# Variants of a nanobody against ribosomal protein mL53

## The target and its site

The target was mL53 from Oomycota, a protein of the large subunit of the mitochondrial ribosome.

Target sequence: MAARDVIRFLKKAEISFSSFDSRATGACEFYRQLNATKTKKVNPKCEVVYNVAVHGKSDPLIKLTFINDKQEKYHVPGRDVRDIFNDIEYHCSQIESDLEAQGKSMD

Starting nanobody sequence: EVQLVESGGGLVQPGGSLRLSCAASGFRVSLRLLSWVRQAPGKGLEWIGRIESEGDIYYNPSLKSLVTISRDNSKNTLYLQMNSLRAEDTATYYCARARILSGELAYWGQGTTVTVSS

Structure prediction before any mutation:
């Protein structure tokens, strides 16, 4: 549900974490939901990439490229996937508002 | 660039039927949530129903027996079939597109007026 709404606003999502990092559960779930077949059908043009991170060297990271070409990084150690989606949805709402102000649609 | 244009309204006898159309431009009806809403003279807005992008349809329970929503993706058009019309169904009928994240209705057509009178 949240992933199917959010992917509409994305050109690319890069999710980086170590599978051994206990703080990466949220990032892993975020990747799993975006990479699901049903979600990818909503926006087949969005590239969803998992990058293997070296354990102990970096925090779980989500890097997004939005349809307006702006990039955002979300450092998400220990973050629940619902909180991750909430942060991303806030930015998506701004993009939707900007398009509405211009009379445009991302469709 | 986003537009919704309702049509098919007019004068109809009680017990009659009418099909309203909502022609969309600037987006694909198959990709968005669309609703029918009506406003009787001097009254507030009354939600009729919606169709979701996957094709699931939901109705106001009090109107479910009287209306049918459908969509023709090739014509980029939403329809509202109304049957057994009564004087109380006299209203301006709107189609509207919901925002993706909030679900609020944001893009509205100008409406088409239905008058049910003997």

The site joined two stretches of the target. One lay near the N terminus and included D5, R8 and F9. The other was an acidic helix carrying E89, E96 and E100, followed by a tail ending at D107.

Numbering runs sequentially along each chain and follows no antibody scheme. All structures and outcomes here were computed, and none was checked by experiment. Each mutant was made from, and compared with, the best design up to that point, called the working design.

## Mutant 1: F27K

Binder F27, in CDR1, rested against target D107. Replacing it with lysine was computed to be unfavorable. No reliable pose emerged, so the cause was uncertain, though the ring may have helped shape the loop.

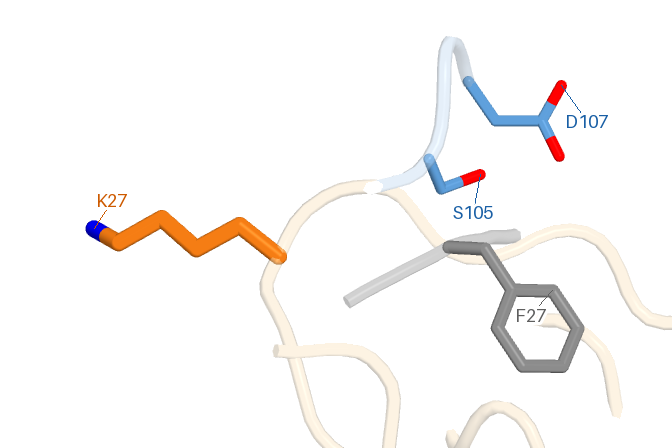
F27K laid onto the earlier design's pose near target S105 and D107, with the old side chain gray, the new one orange and target residues blue. Throughout, dashed lines are the polar contacts of just the one model drawn; only those that persist from model to model count as bonds in the text.

## Mutant 2: I100H

Histidine replaced binder I100, a CDR3 residue that touched target D5, R8, F9, E96 and M106 and made a backbone hydrogen bond to E96. The mutation was computed to be unfavorable, and the binder could not be placed with confidence. A polar ring probably suited the hydrophobic surface of target F9 and M106 less well.

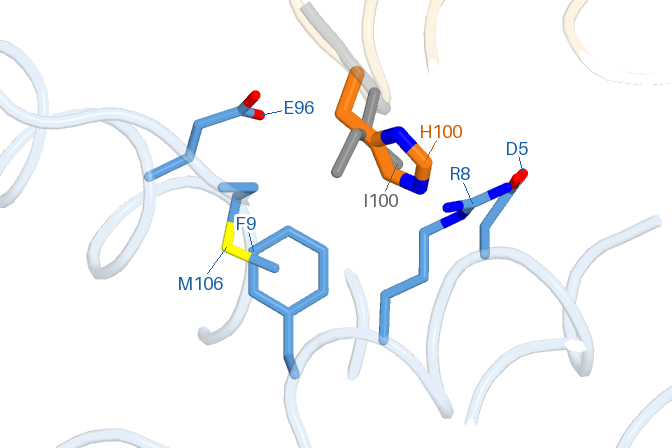
I100H among target D5, R8, F9, E96 and M106.

## Mutant 3: L101T

Binder L101, also in CDR3, lay against target F9, E89, C92 and S93. Threonine here was computed to be strongly favorable, and L101T entered the working design.

T101 kept the contacts with target F9, C92 and S93, gave up E89, and reached M1 and E96. It hydrogen-bonded to E96 through both backbone and side chain, while binder I100 stopped packing against that glutamate. The small side chain likely let the loop settle where its hydroxyl could meet the carboxylate.

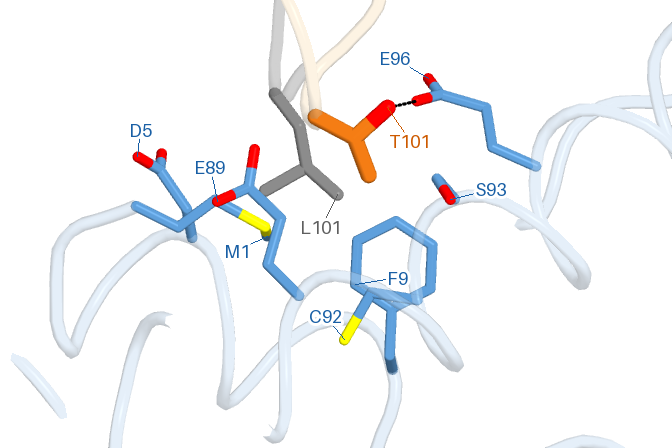
L101T with target M1, F9, E89, C92, S93 and E96.

## Mutant 4: T101N

The binder's new T101, hydrogen-bonded to target E96, was changed to asparagine. This was computed to be strongly unfavorable and left no dependable pose. Asparagine can also donate hydrogen bonds, so threonine's shape and hydroxyl placement probably mattered more than polarity alone.

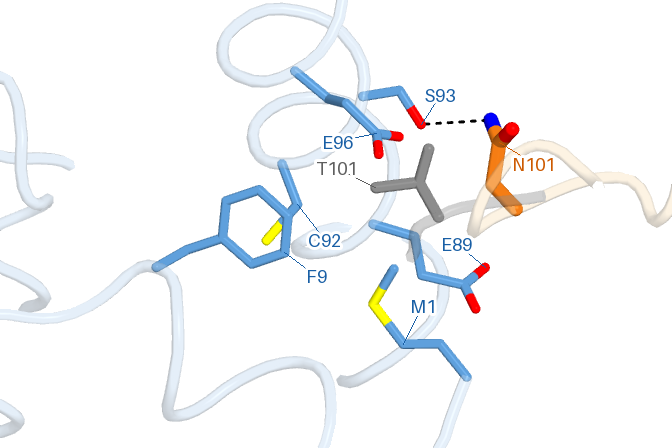
T101N near target M1, F9, C92, S93 and E96.

## Mutant 5: R32K

In CDR1, binder R32 formed salt bridges with target E96 and D107, leaned on D107, and sat near the like charge of target R8. Lysine in its place was computed to be highly unfavorable, with no convincing bound arrangement. Positive charge was apparently insufficient without arginine's flat, hydrogen-bonding end group.

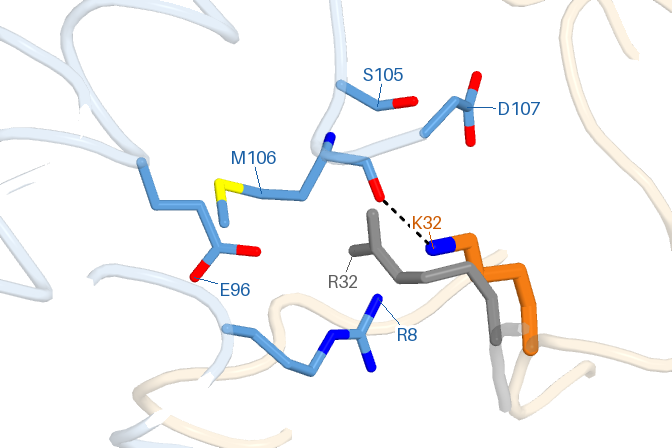
R32K beside target R8, E96 and D107.

## Mutant 6: R97K

Binder R97, at the start of CDR3, hydrogen-bonded to target S105. Its mutation to lysine was computed to be strongly unfavorable. The complex could not be modelled confidently, perhaps because the shorter side chain could not reproduce arginine's bonding geometry at the target's tail.

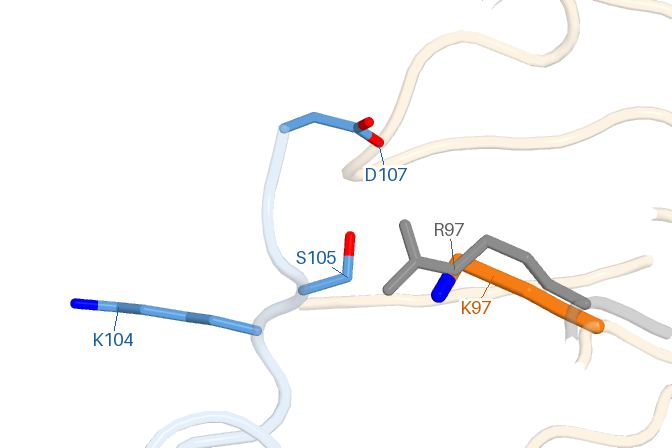
R97K near target K104, S105 and D107.

## Mutant 7: R97W

Tryptophan was next put in place of binder R97, the partner of target S105. It was computed to be unfavorable by a wide margin, and the pose was unresolved. Together with the lysine result, this suggested that neither charge nor bulk alone could stand in for arginine here.

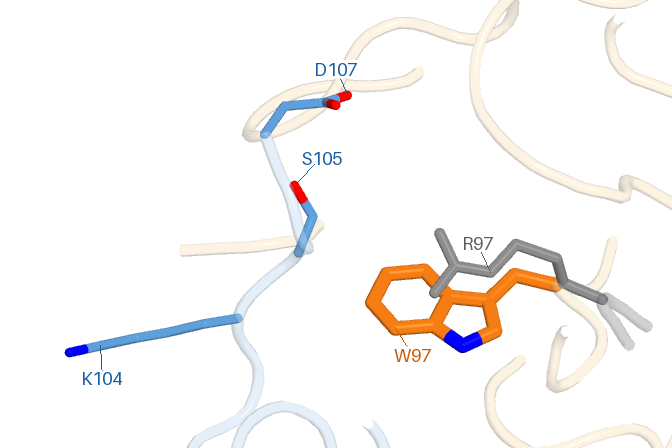
R97W near target K104, S105 and D107.

## Mutant 8: Y107D

Binder Y107, at the end of CDR3, touched target E100 and hydrogen-bonded to the backbone of target K104. Aspartate here was computed to be about neutral, so the working design kept tyrosine.

The aspartate made no lasting target contact, but new hydrogen bonds joined binder R32 to target S105 and binder R99 to target S97. These may have offset the loss.

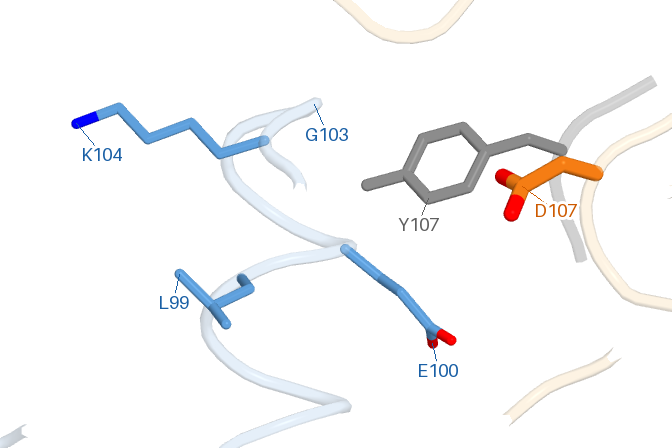
Y107D with target L99, E100, G103 and K104.

## Mutant 9: R99K

Lysine replaced binder R99, which lay along target E96 and E100 from CDR3 and formed a salt bridge with E100. The change was computed to be unfavorable. K99 retained the salt bridge and the E96 contact but no longer packed against E100, suggesting that arginine's broader surface contributed alongside its charge.

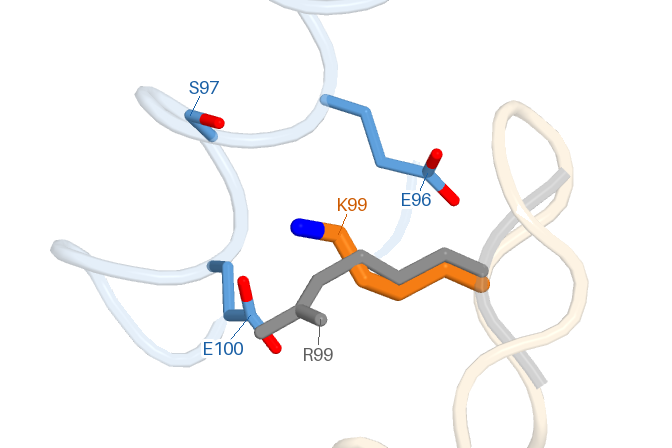
R99K beside target E96, S97 and E100.

## Mutant 10: F27H

In the working design, binder F27 only grazed target S105 and D107. Histidine at this position was computed to be strongly unfavorable and gave no trustworthy pose. Such light contacts did not explain so large an effect, although a role for the hydrophobic ring in supporting CDR1 would fit both this mutant and F27K.

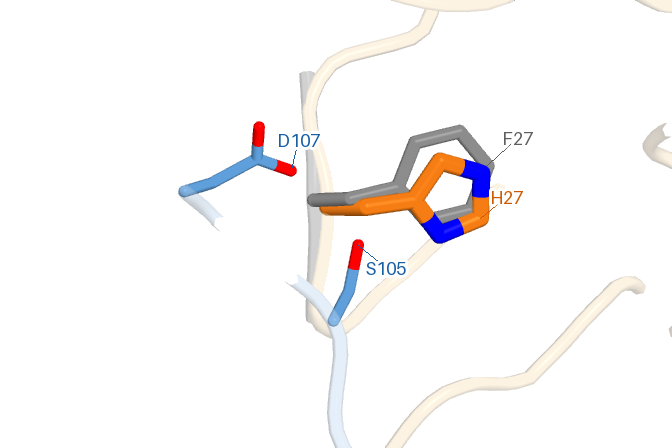
F27H near target S105 and D107.

## Mutant 11: R32L

Binder R32, salt-bridged to target E96 and D107 and close to target R8, was mutated to leucine. The result was computed to be highly unfavorable, with the binder's placement uncertain. Leucine removed the like-charge pairing, but it was probably too short for this spot, and its side chain offered no hydrogen bond.

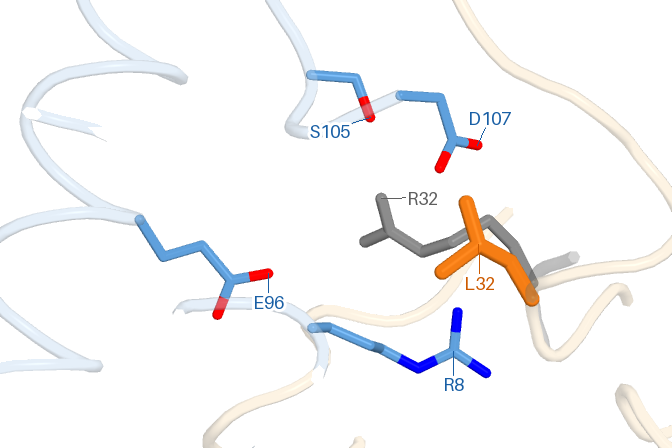
R32L with target R8, E96, S105 and D107.

## Mutant 12: Y107T

Threonine replaced binder Y107, which contacted target E100 and the K104 backbone. This mutation was computed to be favorable and joined L101T in the working design.

T107 had no persistent contact with the target. Instead, binder R32 gained a hydrogen bond to target S105, and binder R99 gained bonds to target S97 and the S93 backbone. Removing the ring may have let these arginines settle more closely. Aspartate had allowed similar gains, but its charge perhaps carried a cost near the acidic helix.

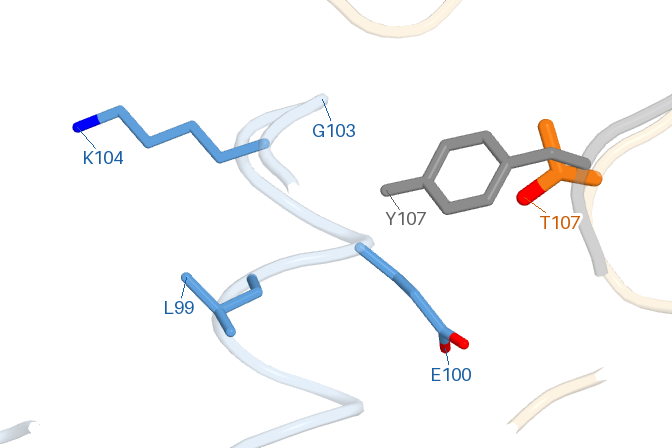
Y107T with target L99, E100, G103 and K104.

## Mutant 13: R99G

Binder R99 now hydrogen-bonded to target S93 and S97, packed along E96 and E100, and kept its salt bridge to E100. Glycine was computed to be strongly unfavorable here, and no reliable complex resulted. Deleting the side chain presumably removed that network and may also have loosened CDR3.

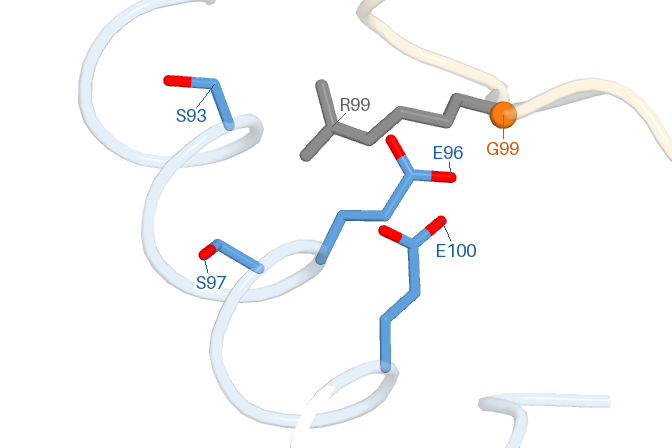
R99G beside target S93, E96, S97 and E100.

## Mutant 14: S53Q

Binder S53, in CDR2, had no stable contact with the target. A change to glutamine was computed to make little difference and was not kept. Q53 merely brushed target R8, probably too lightly to matter.

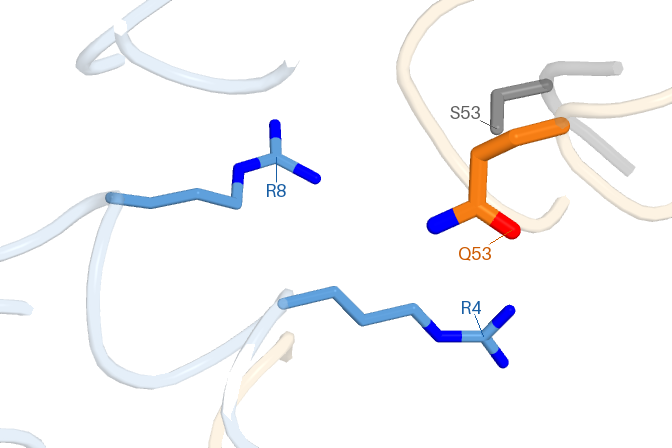
S53Q near target R4 and R8.

## Mutant 15: R99H

Histidine took the place of binder R99, which engaged target S93, E96, S97 and E100. It was computed to be highly unfavorable. H99 still lay against both glutamates and hydrogen-bonded to E100, but the salt bridge and the bonds to the serines were gone. A shorter, mostly neutral side chain apparently could not serve this face of the helix as well.

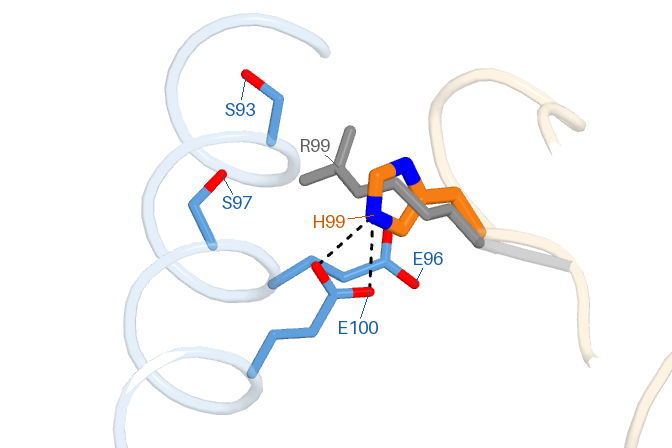
R99H beside target S93, E96, S97 and E100.

## Mutant 16: Y58N

Binder Y58, a CDR2 residue without a consistent target contact, became asparagine. The effect was computed to be roughly neutral, and the working design stayed as it was. N58 also remained off the target. Binder R32 lost its packing against target D107, seemingly at little cost.

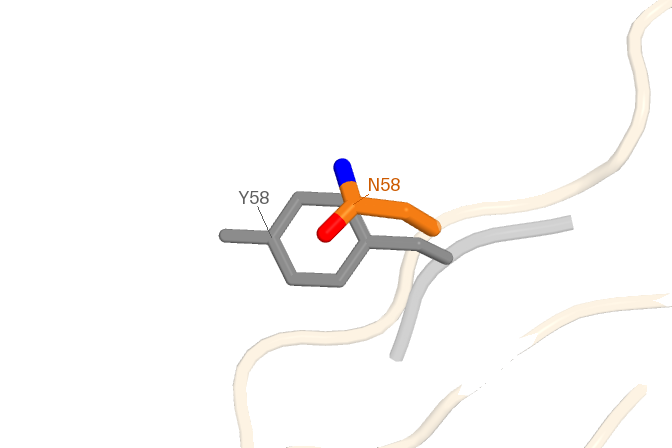
Y58N, with no target residue close enough to be drawn.

## Mutant 17: T101F

Binder T101 touched target M1, F9, C92, S93 and E96 and hydrogen-bonded to E96. Substituting phenylalanine was computed to be strongly unfavorable.

The ring contacted target D5, V6, F9, E89, C92 and S93, and binder I100 regained its packing on target E96, but the hydrogen bonds from position 101 vanished. Binder R32 also lost its bond to target S105 and its packing on D107, and binder R99 its bond to the target S93 backbone. The bulky ring likely shifted the binder, trading well-placed polar contacts for packing.

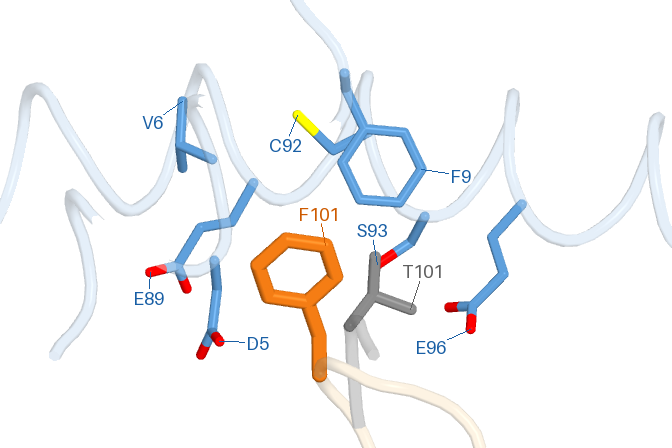
T101F among target D5, V6, F9, E89, C92, S93 and E96.

## Mutant 18: R32W

Tryptophan replaced binder R32, which paired with target E96 and D107, hydrogen-bonded to S105 and lay close to R8. The mutation was computed to be favorable and was carried into the working design.

W32 packed against target M106 and D107 and hydrogen-bonded to D107. Binder R28 gained a backbone hydrogen bond to target D107 and binder R99 another bond to target S93, while the salt bridge from binder E54 to target R4 was lost. Unlike lysine or leucine, tryptophan shares arginine's flat, hydrogen-bond-donating character. It probably supplied this without repelling target R8.

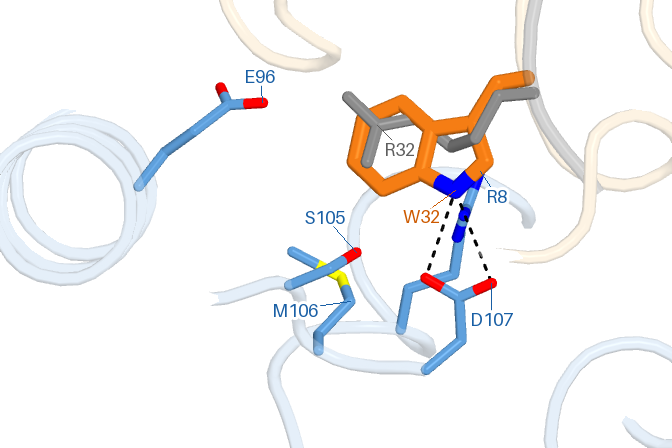
R32W with target R8, E96, S105, M106 and D107.

## The resulting design

The best design overall carried R32W, L101T and Y107T. It was computed to be far more favorable than the start, and its interface was predicted with confidence.

Final sequence: EVQLVESGGGLVQPGGSLRLSCAASGFRVSLWLLSWVRQAPGKGLEWIGRIESEGDIYYNPSLKSLVTISRDNSKNTLYLQMNSLRAEDTATYYCARARITSGELATWGQGTTVTVSS

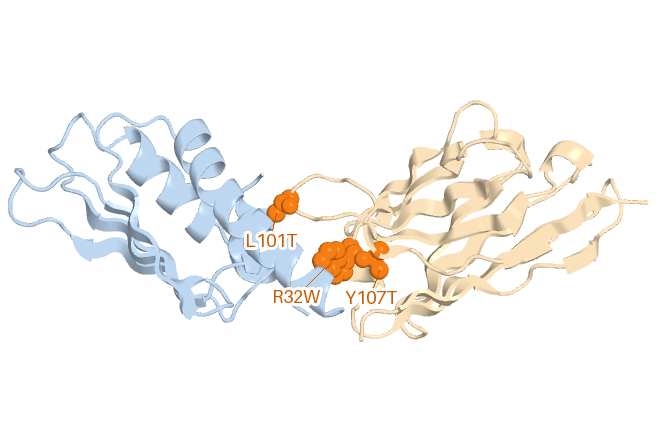
The whole final complex, with the target pale blue, the binder pale orange and the side chains that differ from the start as orange spheres.

## What the predictions favored against mL53

CDR3 carried most of the modelled interface. The predictions favored hydrophobic isoleucine at binder position 100, against target F9 and M106, and a small, hydroxyl-bearing threonine at 101, bonded to target E96. They favored arginine at binder position 99, spanning the acidic helix, and at 97, reaching target S105.

CDR1 held the target's tail. A flat hydrogen-bond donor was preferred at binder position 32, with tryptophan ahead of arginine, and phenylalanine was preferred at 27 despite its slight contact. Binder V2 and L31 added backbone hydrogen bonds to target G103 and R8, respectively, but were never varied. At binder position 107, small, neutral threonine did best, while the single changes tried at 53 and 58 mattered little.

The predictions argued against treating lysine as a substitute for arginine at binder positions 32, 97 and 99. They also disfavored lysine or histidine at 27, leucine at 32, tryptophan at 97, shorter side chains at 99, histidine at 100, and leucine, asparagine or phenylalanine at 101. On this acidic site, shape and hydrogen-bond placement appeared to count for more than positive charge alone.